The target is L-2-amino-thiazoline-4-carboxylic acid hydrolase from Eubacteriales, possibly a single domain of it.

Target sequence: MPSVEKFKESLTQFQVEDNIIKSINSGYEELVSSSPKKQKAAYFKQAIDIMDDNIPLDKSREILEWNACCKGGAREKASIAFRNENKELSLEEKLKKITKVPNMGKPLLNKDGTITIHAVEYWDGDRFACACSNFNKLKRDYPVSKNYCFCCGGHFKYHYEIMLGLTLKVKEVISSPLDSEGKNSCVFLFEVV

Starting minibinder sequence: MTEEQVKLMMDFVADDFAHEFGIEVDEDFTFETLLSKIPDEGYAELKEELDFEAELFLNYLNN

All structures and binding effects described here are computed predictions, and none has been measured in the laboratory.

The first variant changes D to S at position 26, in a binder loop, where the aspartate only grazes target G73. In its presence, predicted binding appears unaffected. The serine makes no lasting contact, so little seems to be at stake here. The starting sequence remains the working design.

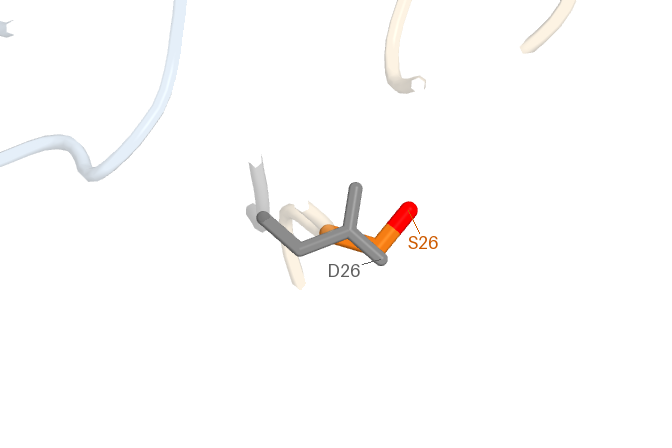
D to S at position 26, with no target residue near enough to draw; close-ups show the old side chain in gray, the new in orange and target residues in blue. In every panel, a dashed line is a polar contact in that particular model; the text goes by what most predictions agree on, which may be fewer bonds.

Next comes D to F at position 15, in the binder's first helix. The aspartate rests against target C70 and G73 and hydrogen-bonds to the backbone of A74 and R75. This variant is predicted to underperform the working design. It has no reliable modelled placement, but a rigid ring may be too bulky so close to the target's backbone.

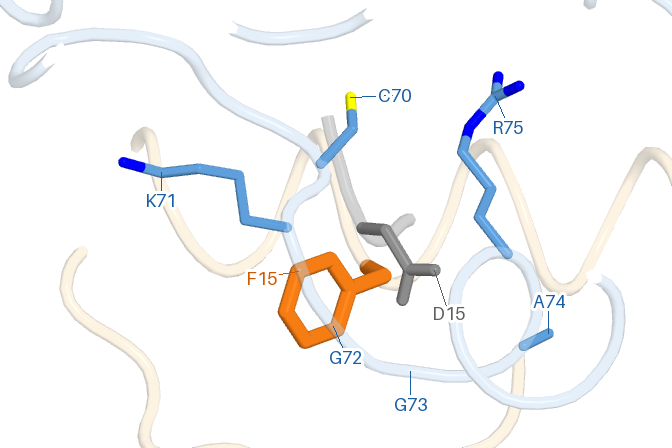
D to F at position 15, beside target C70 through R75.

In the binder's third helix, L to F at position 56 replaces a leucine lying against target Y122. With this mutation, the binder is expected to hold the target about as firmly. The ring keeps Y122 and reaches target N103 and V120, while binder V25 loses target G72. The gains and the loss may cancel, and leucine stays.

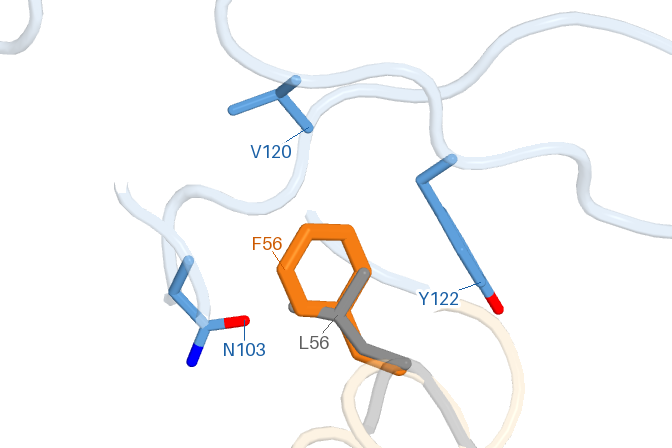
L to F at position 56, with target N103, V120 and Y122.

In the same helix, E to P at position 53 removes a glutamate that brushes target N103. Predicted binding appears greatly diminished, and the complex cannot be modelled with confidence. Proline lacks the backbone NH that a helix needs, so it probably distorts the helix that presents the neighboring contact residues.

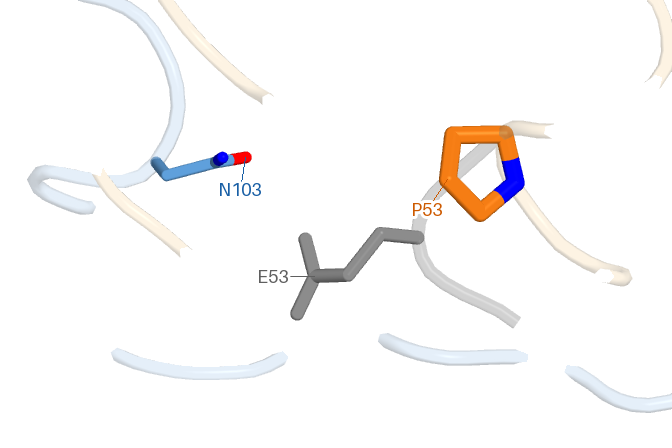
E to P at position 53, overlaid on the earlier design's pose near target N103.

F to E at position 12 alters a first-helix residue whose ring sits on target A74 and R75. The variant's computed binding falls short of the working design's. Its placement is uncertain, but the likely cost is the lost nonpolar cover over the alanine and the arginine's hydrocarbon stem.

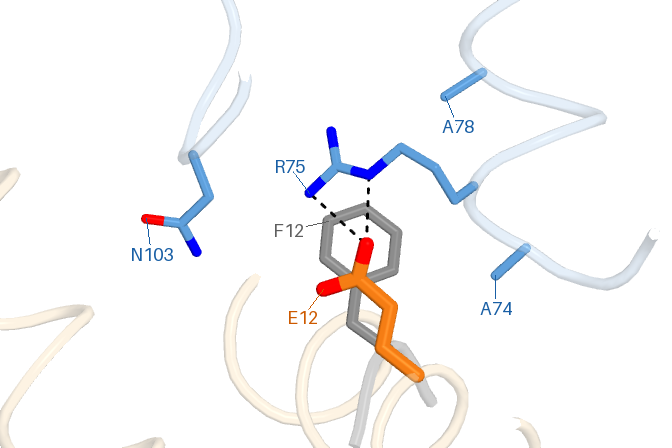
F to E at position 12, with target A74, R75, A78 and N103.

F to W at position 57 enlarges a third-helix ring that lies on target P102. With tryptophan, the binder is predicted to hold the target much more firmly. The new ring also lies on P102. Elsewhere, binder F12 gains target A78 and binder N59 gains target Y122, while binder E20 loses a hydrogen bond to target S133. Aromatic faces stack well on proline, and the broader one may seat the binder better. This becomes the working design.

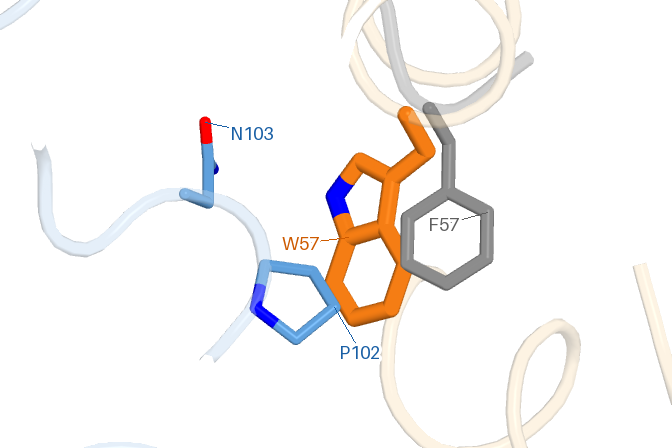
F to W at position 57, with target P102 and N103.

E to F at position 55, also in the third helix, replaces a glutamate that hydrogen-bonds to target Y122 and forms a salt bridge with K137. In the presence of phenylalanine, modelled binding appears diminished. The ring leans on Y122, and binder E20 regains target S133, but this apparently cannot repay the loss of both polar links.

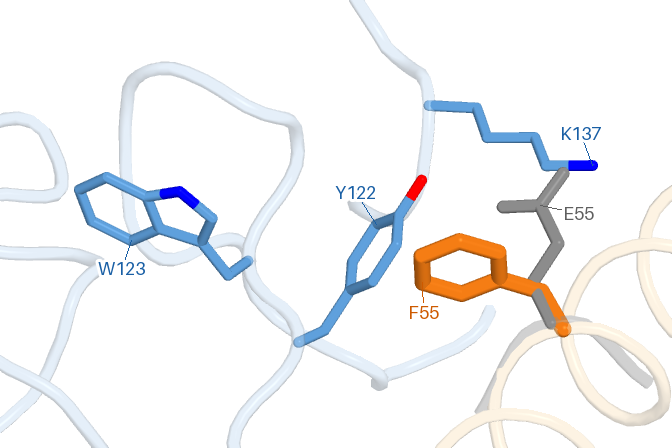
E to F at position 55, with target Y122, W123 and K137.

Back in the first helix is H to E at position 19. The histidine hydrogen-bonds to the backbone of target M1 and N67 and touches C69. This variant underperforms the working design in the prediction. Glutamate bonds to the backbone of target C70 instead, and nearby binder residues F12, D15 and E20 each lose a contact. Histidine can donate hydrogen bonds where a carboxylate cannot, which may help position this helix.

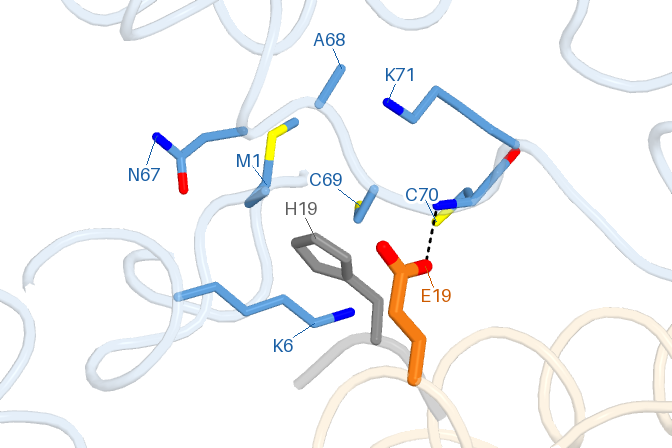
H to E at position 19, with target M1, K6 and N67 through K71.

One residue along, E to L at position 20 removes a salt bridge to target K40, at a residue whose backbone bonds to target S33. With leucine, the binder is expected to grip just as firmly. The backbone bond survives and the side chain settles against target M1 and S3, while several other contacts shift. Nonpolar packing seems to substitute for the charge pair, and the working design keeps glutamate.

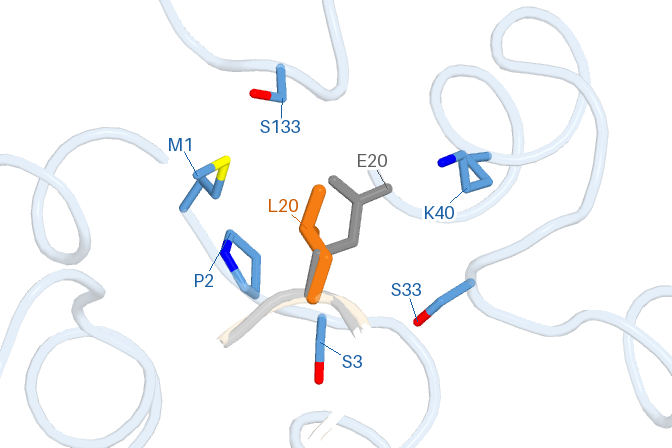
E to L at position 20, with target M1, P2, S3, S33, K40 and S133.

D to Y at position 11 changes a first-helix residue that scarcely reaches target A74. In its presence, predicted binding weakens. Tyrosine makes no better contact, and binder F12, D16 and E27 lose their links to target A78, R75 and K77, respectively. The large ring may unsettle this edge of the interface.

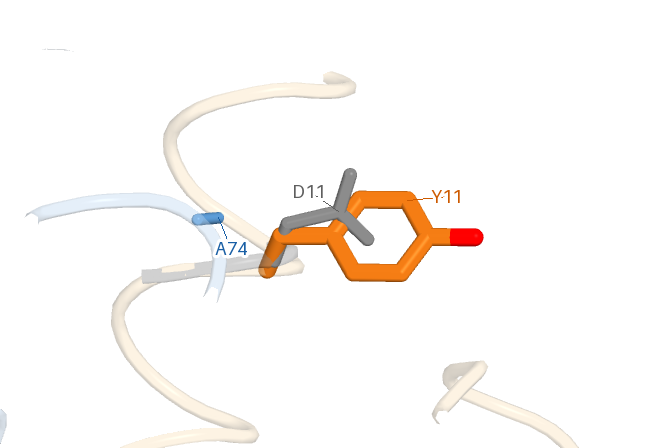
D to Y at position 11, near target A74.

N to Y at position 59 replaces a third-helix asparagine resting on target Y122. The variant's predicted binding outperforms the working design's. The tyrosine keeps that contact and hydrogen-bonds to the backbone of target E121. Binder Y60 also turns to that backbone, leaving target T99 and V101. A ring with a hydroxyl probably suits this spot because it can both pack and bond. The mutation joins W57 in the working design.

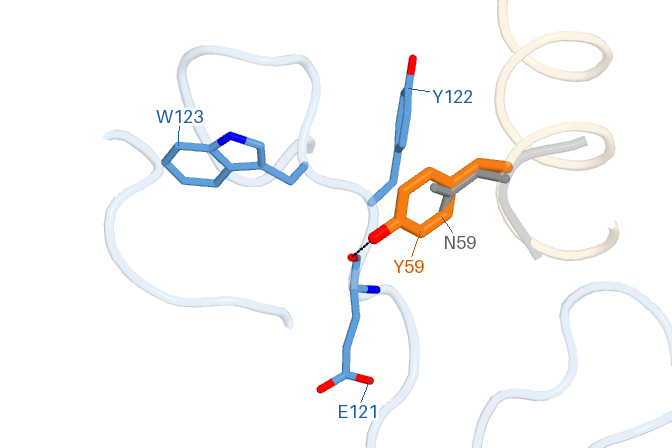
N to Y at position 59, with target E121, Y122 and W123.

W to M at position 57 swaps out the tryptophan, which now covers target P102 and N103. With methionine, the binder is predicted to hold the target less firmly. The slim, flexible chain only skims both residues, supporting the idea that this patch favors a broad, flat ring.

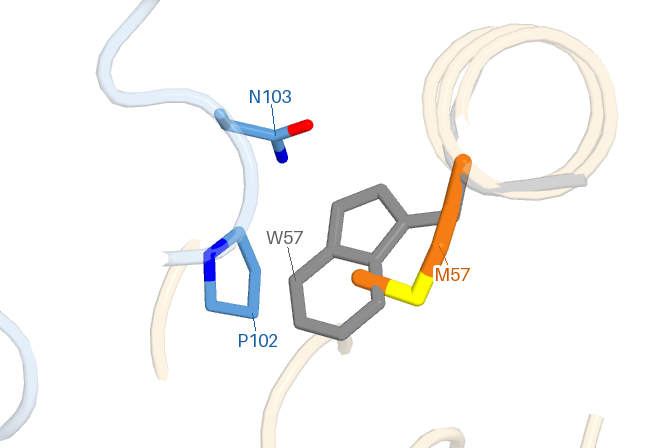
W to M at position 57, with target P102 and N103.

D to P at position 15 revisits the aspartate that touches target C70 and G73 and bonds to the backbone of A74 and R75. Computed binding appears unaffected. Proline has only faint contact with target K71 through G73, and binder H19 loses its backbone partners. However, binder D26 gains a backbone bond to target G73, and binder D28 a salt bridge to target K77. These may compensate, suggesting that phenylalanine's problem here is size more than lost hydrogen bonds. Aspartate is retained.

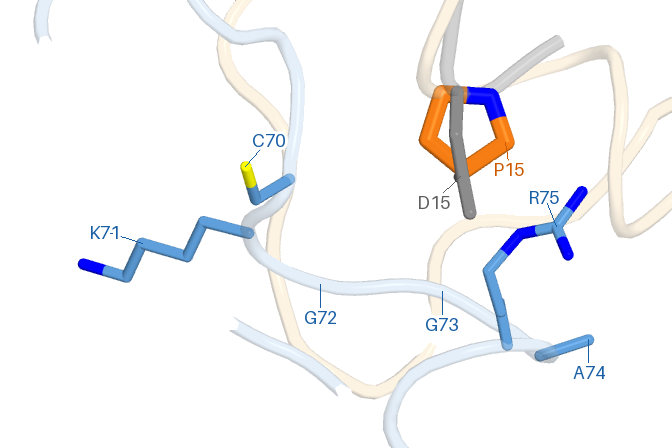
D to P at position 15, beside target C70 through R75.

D to Q at position 26 returns to the loop aspartate, which now has no stable target contact. This variant's predicted binding parallels the working design's. Glutamine just brushes target G73, and binder Y60 trades backbone partners. As with serine, the side chain seems to matter little, and the mutation is not kept.

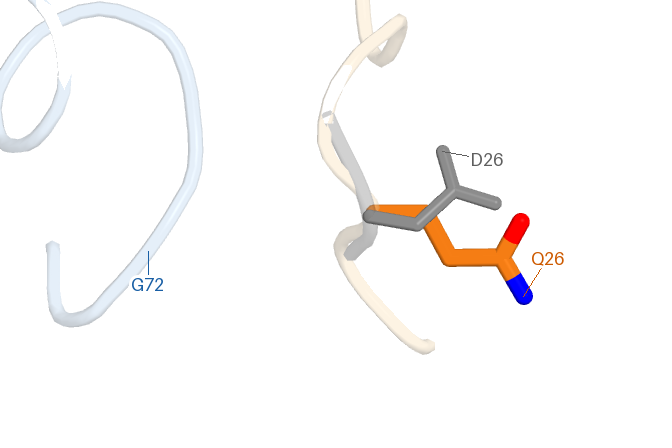
D to Q at position 26, near target G72.

F to D at position 12 replaces the ring that now spans target A74, R75 and A78. With aspartate, the binder's modelled hold is looser. It forms a salt bridge with R75 but leaves both alanines, and binder D15 and E53 each lose a hydrogen bond. Both acids tried here fare poorly, so nonpolar coverage probably counts for more than matching the arginine's charge.

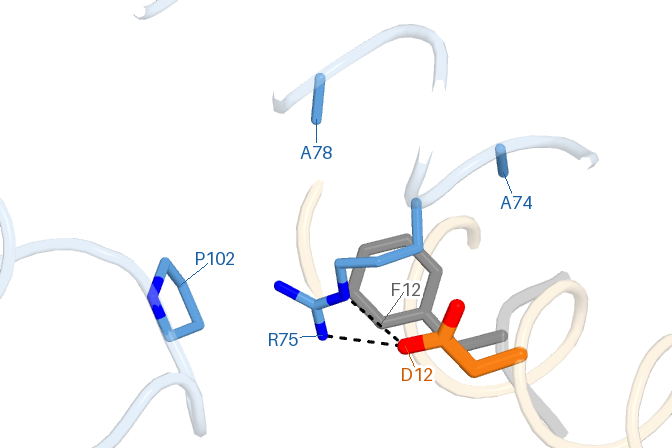
F to D at position 12, with target A74, R75, A78 and P102.

D to Q at position 16 alters a first-helix aspartate that currently touches target C70. In the presence of glutamine, predicted binding appears enhanced. It lies against target M1 and hydrogen-bonds to S133, while binder E20 and V25 pick up target S3 and G73. The longer, neutral chain likely reaches partners that aspartate cannot. It enters the working design.

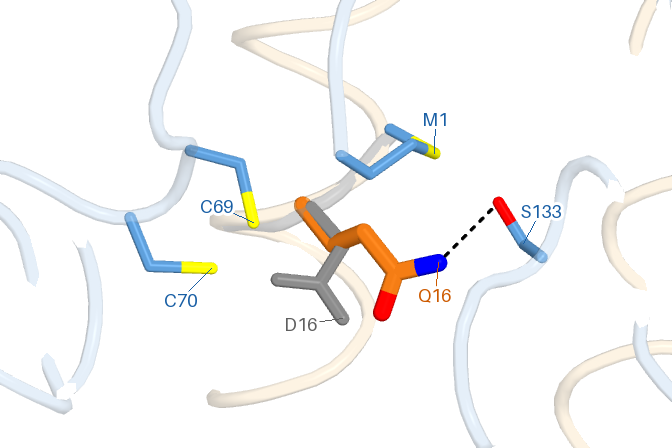
D to Q at position 16, with target M1, C69, C70 and S133.

F to Y at position 21 adds a hydroxyl to a first-helix ring resting on target S33 and S34. The variant is predicted to match the working design. Tyrosine touches the same serines, and binder E20 gains a hydrogen bond to S33. The shared ring seems to do the work, so phenylalanine stays.

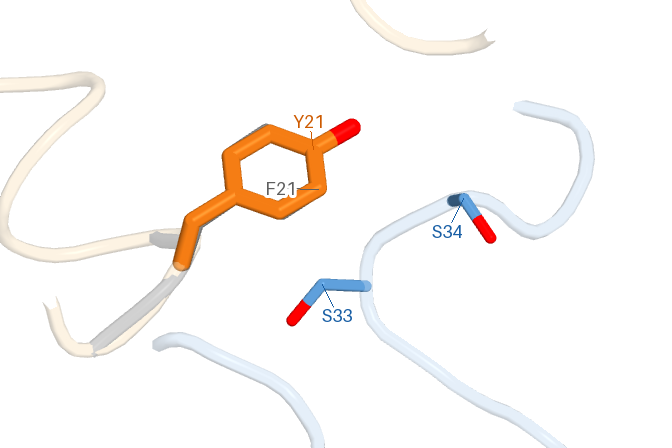
F to Y at position 21, with target S33 and S34.

The best design overall carries F to W at position 57, N to Y at position 59 and D to Q at position 16. Its interface is modelled with confidence, and its predicted binding is far better than the starting design's.

Final sequence: MTEEQVKLMMDFVADQFAHEFGIEVDEDFTFETLLSKIPDEGYAELKEELDFEAELWLYYLNN

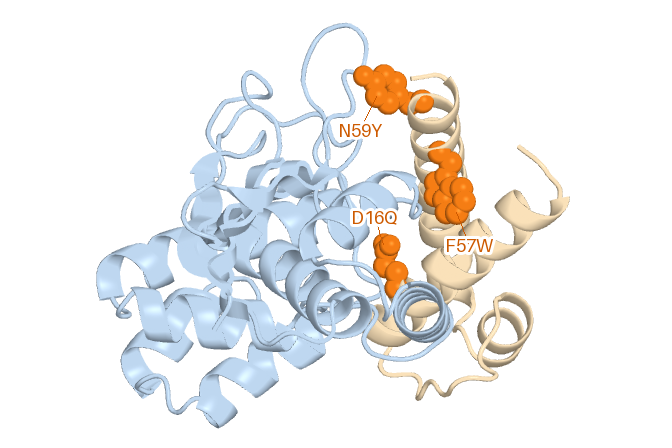
The final complex, with the target in pale blue, the binder in pale orange and side chains that differ from the start as orange spheres.

Against this target, the predictions favor aromatic rings at three binder positions: phenylalanine at 12 over target A74, R75 and A78, tryptophan at 57 on target P102 and N103, and tyrosine at 59 beside target E121 and Y122. They also favor particular polar residues: glutamine at 16 reaching target S133, histidine at 19 bonding to the target's backbone, and glutamate at 55 pairing with target Y122 and K137. Binder F52 also packs broadly, though it is never varied. Binder positions 20, 21, 26 and 56 tolerate the substitutions tried, and 15 accepts proline.

The predictions disfavor acids at binder positions 12 and 19, bulky rings at 11, 15 and 55, a slender chain at 57 and, especially, proline within the helix at 53.